Researcher: A glutamate sits beside a proline in a loop of our target, a ketosteroid isomerase-like protein from the Terrabacteria group. What does a nanobody need at this site?

The target sequence is: MAATGPNLIEEFAKYFNSGDLDGLVSLYEGGAAFIPEPGTVLTDAAGLRAALQAFLDTKGTASIVSTTETVNGDLALTHSHWRIDIPGGGVLEHTSAEVTRRQADGTWRYVIDNPFGGAVLG

The starting nanobody is: QVQLVESGGGLVQAGGSLRLSCAASGFTLSFYNVAWFRRAPGKEREFVAAIDTLGILTYYADSVKGRFTISRDHAKNTVSLQMNSLRPEDTAVYYCAAADNWMFLIIPGGKKKYWGQGTRVTVSA

Predicted complex (target, then binder):
Amino acid sequence: MAATGPNLIEEFAKYFNSGDLDGLVSLYEGGAAFIPEPGTVLTDAAGLRAALQAFLDTKGTASIVSTTETVNGDLALTHSHWRIDIPGGGVLEHTSAEVTRRQADGTWRYVIDNPFGGAVLG
Amino acid sequence: QVQLVESGGGLVQAGGSLRLSCAASGFTLSFYNVAWFRRAPGKEREFVAAIDTLGILTYYADSVKGRFTISRDHAKNTVSLQMNSLRPEDTAVYYCAAADNWMFLIIPGGKKKYWGQGTRVTVSA
């Protein structure tokens, strides 16, 4: 189900933890920008699916530590402190930055999603 | 020939340090995310540390966090693993690997584009 509020991270975590790639993709607008790593921006559907599949391939369990949001009209800037516990590995833990947009039906979708939005570009 | 070459392995006493280096031949390493893996006698290859193309993201296995540091030198086209406070359980053949996607270095079975042949590290009690 598409999210009815501007912060999508709990829906993302739900789809992530169930391995639901189609659910994850449904959270994004067509042409949304996804930043799978610093310095890389993907705007195509195939690129988005491949990047999201790579995150799912961790076989990890996502949890959300905290979030913030700032809404201005039909746009929101959100930050999420997320954590993925990876089997046999360690913990991948970072702060994201996302921009979401309200759709005509009142649901919200990602326009920009940077899972590593707290990283400093050098 | 296109290949990754590790160097810097050797014999060291517990508590000592070694610095491993990973260099590319036939391609530009700076365009790739790089990780170190290791294989101890009788065990499967395991992840050690990873660094992204820009050197902004690093990730470490829990067993080495705080003791090992991965870094890269774009001018020298190398990636290094500084190993401090070495323990006998760090004894292994260490491999570097390169991948197009950061997450491929971290996930089990993730696709690596290039692998090195390995350098042996032995930590004596």

Modeller: The structures and binding effects may be plausible, but all are computed, not measured. Numbering runs sequentially along each chain, without an antibody scheme. That glutamate is target Glu37, contacted by binder Asn33 and Trp102. The binder's CDR2 loop covers target Pro38, while CDR3 reaches the target helix around Ala54. Each step edits the running best, initially the starting nanobody.

Researcher: Take phenylalanine in place of Ile56 and asparagine in place of Trp102. The isoleucine rests against target Pro38 and Ala119. The tryptophan lies against target Glu37 and Phe116, with its backbone hydrogen-bonded to that glutamate. What happens?

Modeller: Predicted affinity is lower, and no reliable pose emerges. Losing the broad tryptophan ring or crowding position 56 could be responsible, but the pair cannot be separated.

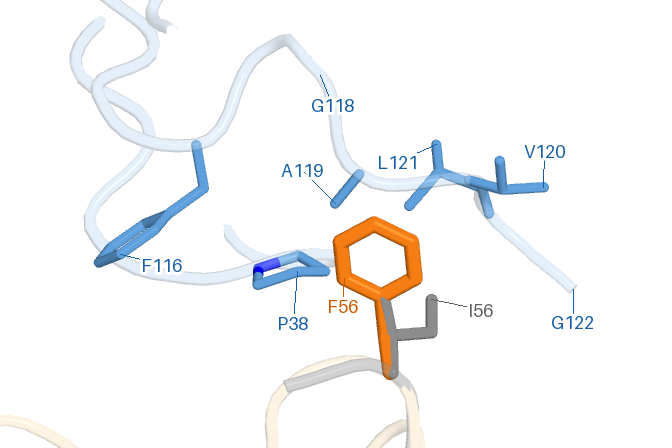
Phenylalanine (new side chain, orange) in place of Ile56 (old, gray) is overlaid on the earlier pose near target Pro38 and Ala119 (blue). In every panel, a dashed line is a polar contact in that particular model; the text goes by what most predictions agree on, which may be fewer bonds.

Researcher: What about asparagine in place of Phe104, a CDR3 residue that only grazes target Ala54?

Modeller: Predicted affinity is essentially unchanged, so the running best stays. The asparagine finds no lasting partner, though binder Pro108 now meets target Ile86. The phenyl ring apparently contributes little.

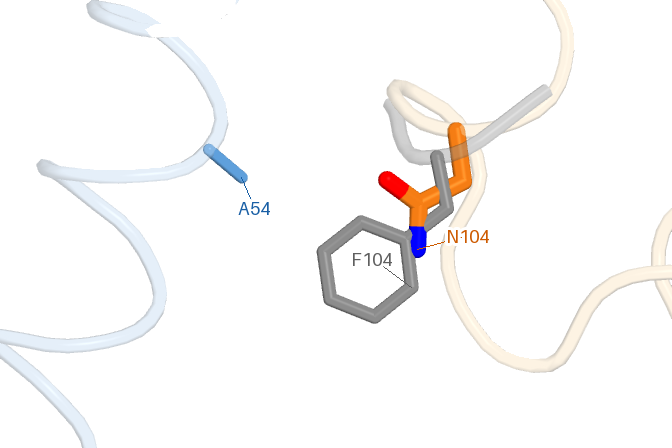
Asparagine in place of Phe104 is shown with target Ala54.

Researcher: In CDR3, Met103 nestles among target Ala54, Phe55 and Leu92. How does tyrosine in place of Met103 fare?

Modeller: It lowers predicted affinity and leaves the binder's placement uncertain. A flexible, nonpolar methionine may fit this hydrophobic patch more easily than a rigid ring.

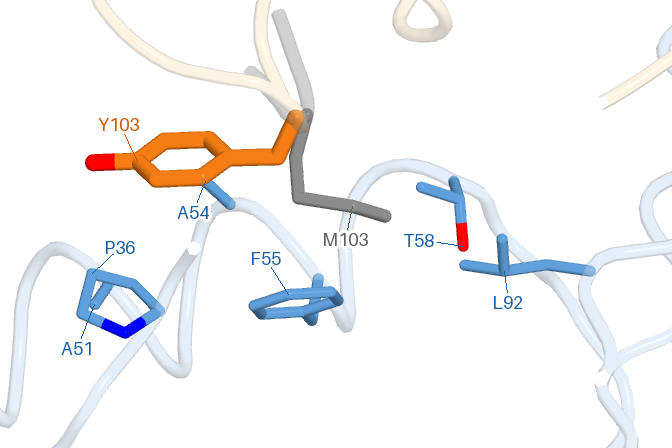
Tyrosine in place of Met103 appears with target Ala54, Phe55 and Leu92.

Researcher: Consider leucine in place of Tyr59 with methionine in place of Phe104. The CDR2 tyrosine lies along target Gly90, Val91 and Leu92, hydrogen-bonding to the backbone of the first two. The phenylalanine brushes target Ala54.

Modeller: The pair has lower predicted affinity and no dependable pose. Leucine lacks a hydroxyl for bonding to the target strand, which makes it a suspect, although neither edit is isolated.

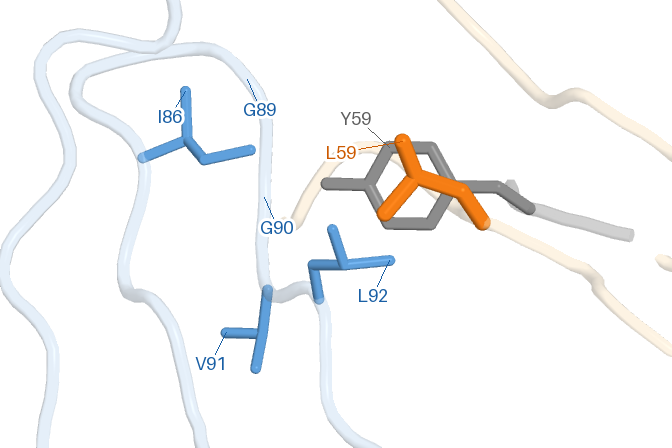
Leucine in place of Tyr59 is drawn with target Gly90, Val91 and Leu92.

Researcher: And phenylalanine in place of Asp52, which makes faint contact with target Pro38 from CDR2?

Modeller: Predicted affinity comes out lower, with no trustworthy arrangement of the complex. So faint a contact doesn't explain that; perhaps the bulky ring disturbs the binder's own loop.

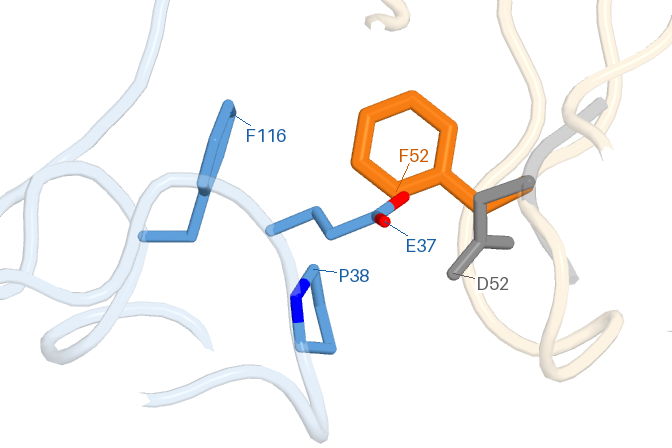
Phenylalanine in place of Asp52 appears with target Glu37, Pro38 and Phe116.

Researcher: From CDR1, Asn33 hydrogen-bonds to target Glu37. What does arginine in place of Asn33 do?

Modeller: It gives lower predicted affinity, and its contacts cannot be assigned. Opposite charges attract, but arginine may be too long for a gap that asparagine already spans.

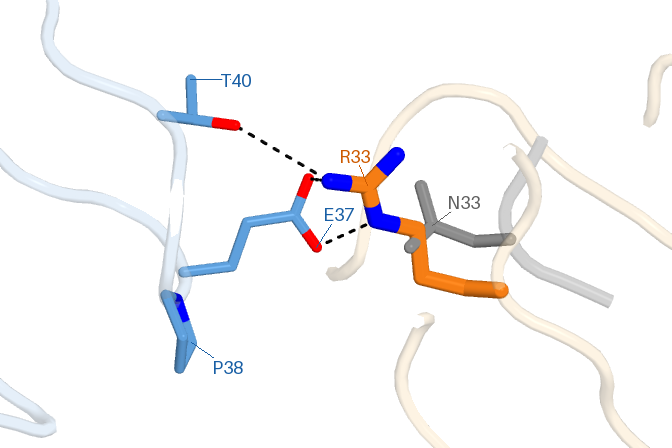
Arginine in place of Asn33 is shown with target Glu37, Pro38 and Thr40.

Researcher: Suppose we have arginine in place of Ile56, the CDR2 residue against target Pro38 and Ala119.

Modeller: Affinity is predicted to be lower, and the pose is unresolved. Proline and alanine offer small nonpolar surfaces, probably a poor match for a long, charged side chain.

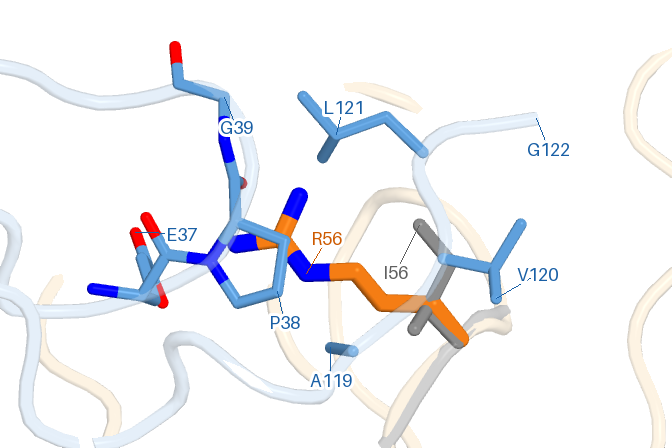
Arginine in place of Ile56 is laid onto the earlier pose near target Pro38 and Ala119.

Researcher: How about histidine in place of Ile56, facing those same two target residues?

Modeller: Here too predicted affinity is lower, without a convincing pose. Both single edits suggest that this spot prefers an aliphatic side chain to a polar one.

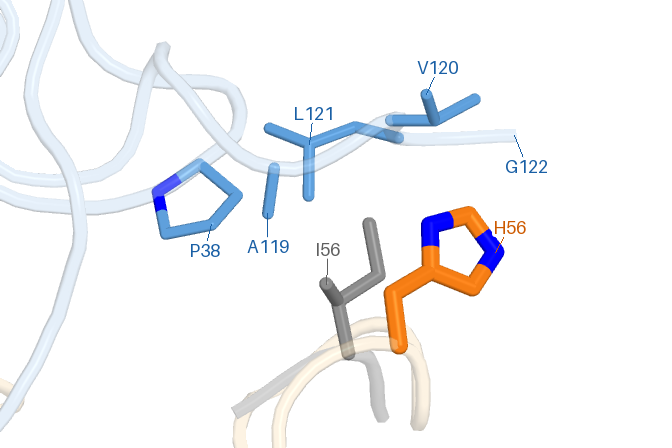
Histidine in place of Ile56 is drawn with target Pro38 and Ala119.

Researcher: Now take lysine in place of Tyr59 and tyrosine in place of Asn101. Tyr59 bonds to the target backbone at Gly90 and Val91, while Asn101 in CDR3 just reaches target Glu37.

Modeller: Together they lower predicted affinity, and the binder cannot be placed with confidence. Lysine may fail to reproduce the ring's fit along the strand, but the added bulk at 101 could also matter.

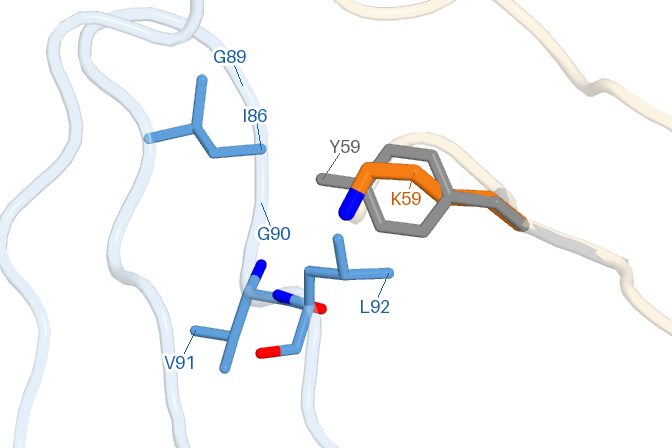
Lysine in place of Tyr59 is superimposed on the earlier pose beside target Gly90, Val91 and Leu92.

Researcher: What comes of arginine in place of Phe104, whose ring skims target Ala54?

Modeller: Predicted affinity is higher, and this becomes the running best. Arg104 leans on target Ala54 and forms a salt bridge with target Asp57. Binder Ile106 gains contact with target Leu92, while binder Tyr59 stops packing against target Val91. Since asparagine here made little difference, reach and positive charge probably explain the gain.

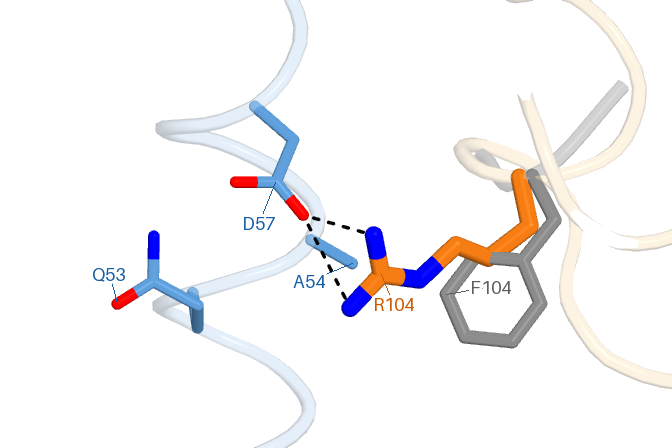
Arginine in place of Phe104 appears with target Gln53, Ala54 and Asp57.

Researcher: With Arg104 kept, add arginine in place of Thr53 and leucine in place of Ile106. The CDR2 threonine hardly meets target Pro38, and the CDR3 isoleucine sits against target Leu92.

Modeller: Predicted affinity is much higher, so both edits are carried forward. Arg53 lightly touches target Glu37, Pro38 and Thr40, Leu106 brushes target Ile86 and Leu92, and binder Tyr59 gains packing against target Gly90. Positive charge near the glutamate may help, but these light contacts don't account for so large a gain, and neither edit can take sole credit.

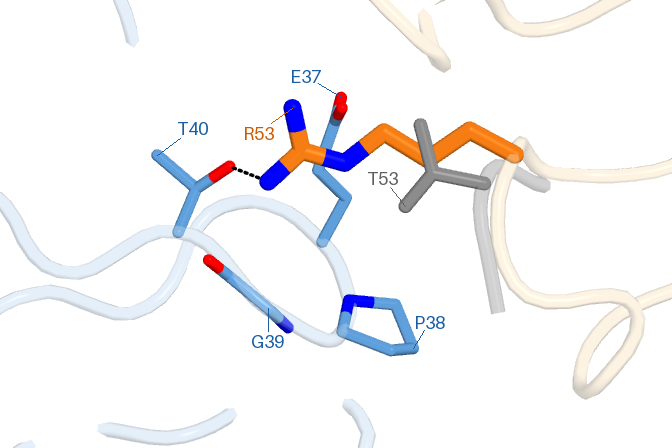
Arginine in place of Thr53 is shown with target Glu37, Pro38 and Thr40.

Researcher: What of lysine in place of Arg104 plus leucine in place of Ile107? The arginine contacts target Ala54 and Asp57, and the isoleucine, also in CDR3, lies against target Asp57 and Thr58.

Modeller: That step leaves predicted affinity far lower. Lys104 holds no stable contact, and Leu107 keeps only target Thr58. Both positions let go of target Asp57, suggesting that side-chain shape matters even when charge and hydrophobicity are conserved.

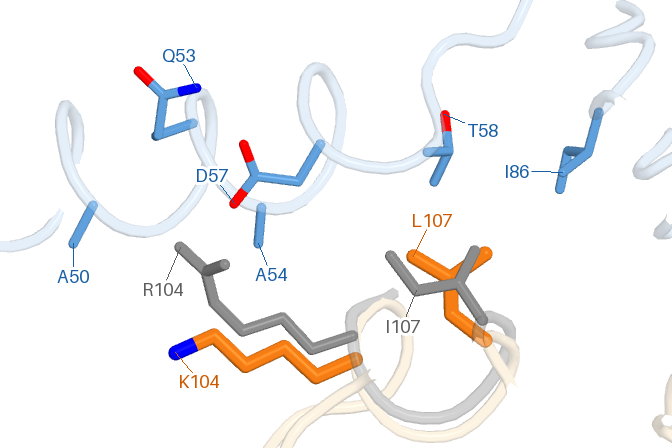
Lysine in place of Arg104 and leucine in place of Ile107 appear with target Ala54, Asp57 and Thr58.

Researcher: In the running best, Met103 touches target Ala54, Phe55, Thr58 and Leu92. What follows from histidine in place of Met103?

Modeller: Much lower predicted affinity, with no credible pose. A polar ring seems ill suited to this largely nonpolar patch.

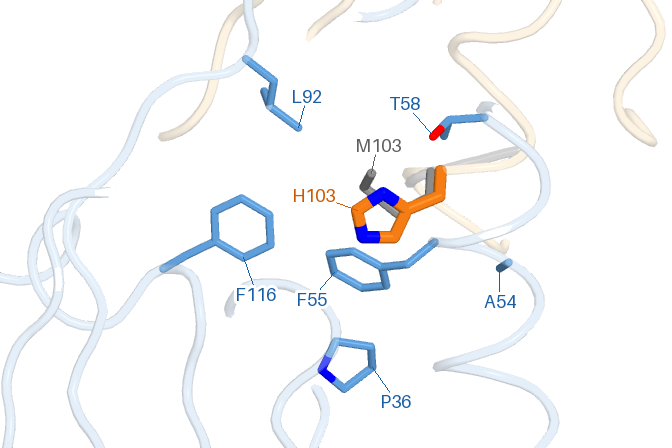
Histidine in place of Met103 is overlaid on the earlier pose among target Ala54, Phe55, Thr58 and Leu92.

Researcher: And phenylalanine in place of Met103, at that same patch, with leucine in place of Arg104, the partner of target Ala54 and Asp57?

Modeller: Predicted affinity is sharply lower. Phe103 trades target Ala54 for Phe116, while Leu104 keeps target Ala54 but has no salt bridge. Hydrogen bonds also vanish between binder Tyr59 and target Gly90, and between binder Trp102 and target Glu37. The ring may shift the binder, though the lost charge could matter as much.

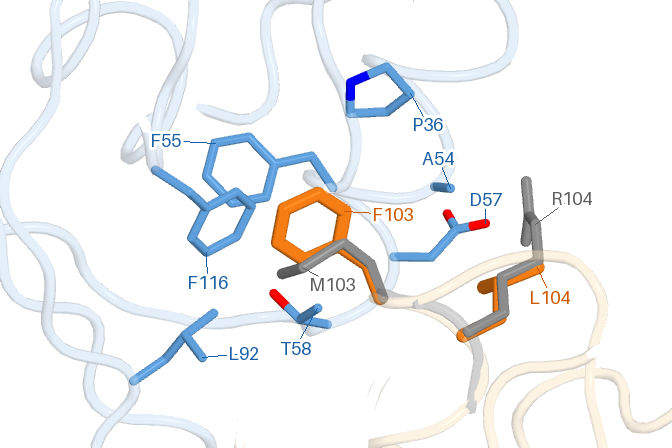
Phenylalanine in place of Met103 and leucine in place of Arg104 are drawn with target Ala54, Phe55, Asp57 and Phe116.

Researcher: How does tyrosine in place of Met103 behave in this running best, where methionine spans the target helix and Leu92?

Modeller: Its predicted affinity is far lower. Tyr103 hydrogen-bonds to the backbone of target Pro36 and touches target Pro36, Ala54, Phe55 and Leu92. Yet the same two hydrogen bonds disappear as in the previous step, and binder Trp102 leaves target Phe116. Accommodating a ring here appears to cost contacts elsewhere.

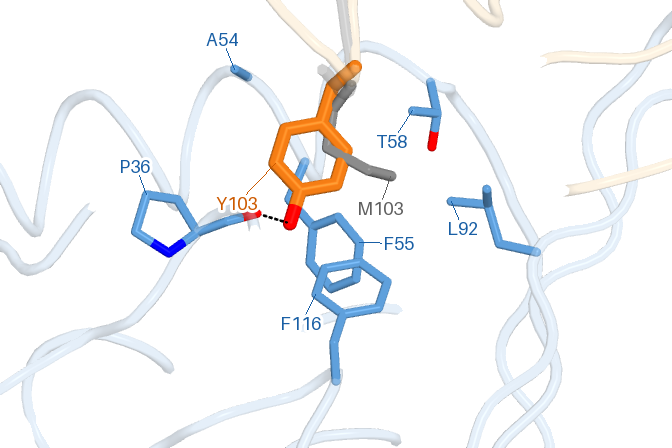
Tyrosine in place of Met103 is shown with target Pro36, Phe55 and Leu92.

Researcher: What about serine in place of Asn33, the hydrogen-bond partner of target Glu37?

Modeller: Affinity is predicted to be much lower. Serine still bonds to that glutamate, but binder Tyr59 loses its bond to target Gly90. The contacts explain this only partly. With longer arginine also unfavorable, asparagine may provide the spacing the interface needs.

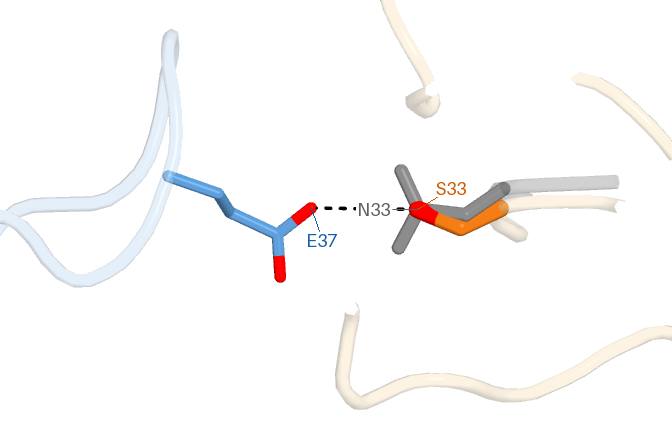
Serine in place of Asn33 appears with target Glu37.

Researcher: Leu105 in CDR3 has no persistent contact with the target. What does alanine in place of Leu105 give?

Modeller: Higher predicted affinity, and the edit joins the running best. Alanine has no steady partner either, so the contacts offer no explanation. A smaller side chain might let the loop settle more easily.

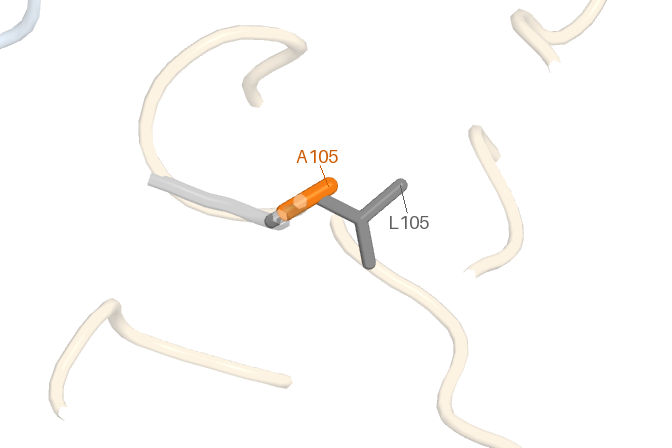
Alanine in place of Leu105 is shown with no target residue near enough to draw.

Researcher: And aspartate in place of Leu57, which presses against target Pro38 and Phe116 from CDR2?

Modeller: Predicted affinity is far lower, so leucine stays. Asp57 touches and hydrogen-bonds to target His94 but gives up both earlier partners. The polar contact probably cannot repay the lost hydrophobic packing.

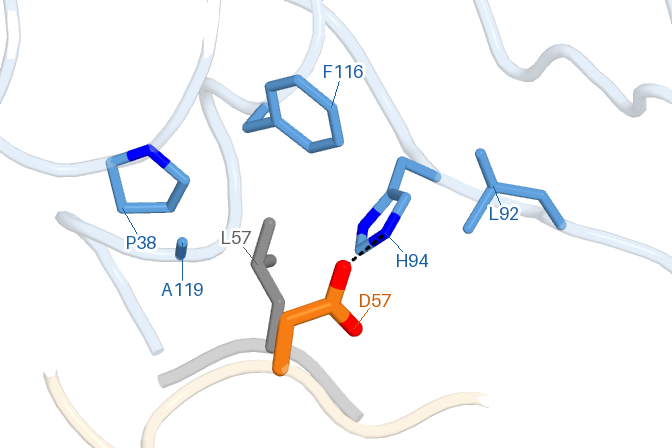
Aspartate in place of Leu57 is drawn with target Pro38, His94 and Phe116.

Researcher: Which variant ranks highest overall?

Modeller: The one carrying Arg53, Arg104, Ala105 and Leu106. Its predicted affinity is much higher than the starting nanobody's, and its interface is modelled with confidence. In this structure, binder Arg53 forms a salt bridge with target Glu37, and binder framework residues Ala61 and Asp62 meet target Gly89.

Its sequence is: QVQLVESGGGLVQAGGSLRLSCAASGFTLSFYNVAWFRRAPGKEREFVAAIDRLGILTYYADSVKGRFTISRDHAKNTVSLQMNSLRPEDTAVYYCAAADNWMRALIPGGKKKYWGQGTRVTVSA

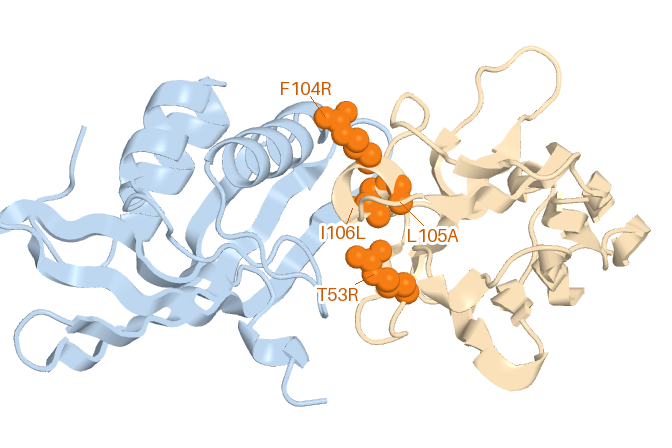
The whole final complex shows the target in pale blue, the binder in pale orange, and side chains that differ from the start as orange spheres.

Researcher: So what does this target want from a binder?

Modeller: The predictions favor nonpolar packing flanked by well-placed polar groups. They favor flexible methionine at binder position 103, against target Ala54, Phe55, Thr58 and Leu92, and aliphatic side chains at binder 56 and 57, over target Pro38. Around target Glu37, they favor the binder's Asn33, and opposite target Asp57, the binder's Arg104. Small alanine is preferred to leucine at binder 105.

Support for the binder's Arg53, Tyr59, Trp102, Leu106 and Ile107 comes only from paired edits and modelled contacts, so it is less certain. The predictions argue against rings at binder 103, polar or charged replacements at 56 and 57, phenylalanine at 52, and arginine or serine at 33. They also disfavor gaining a hydrogen bond at the expense of the packing around it.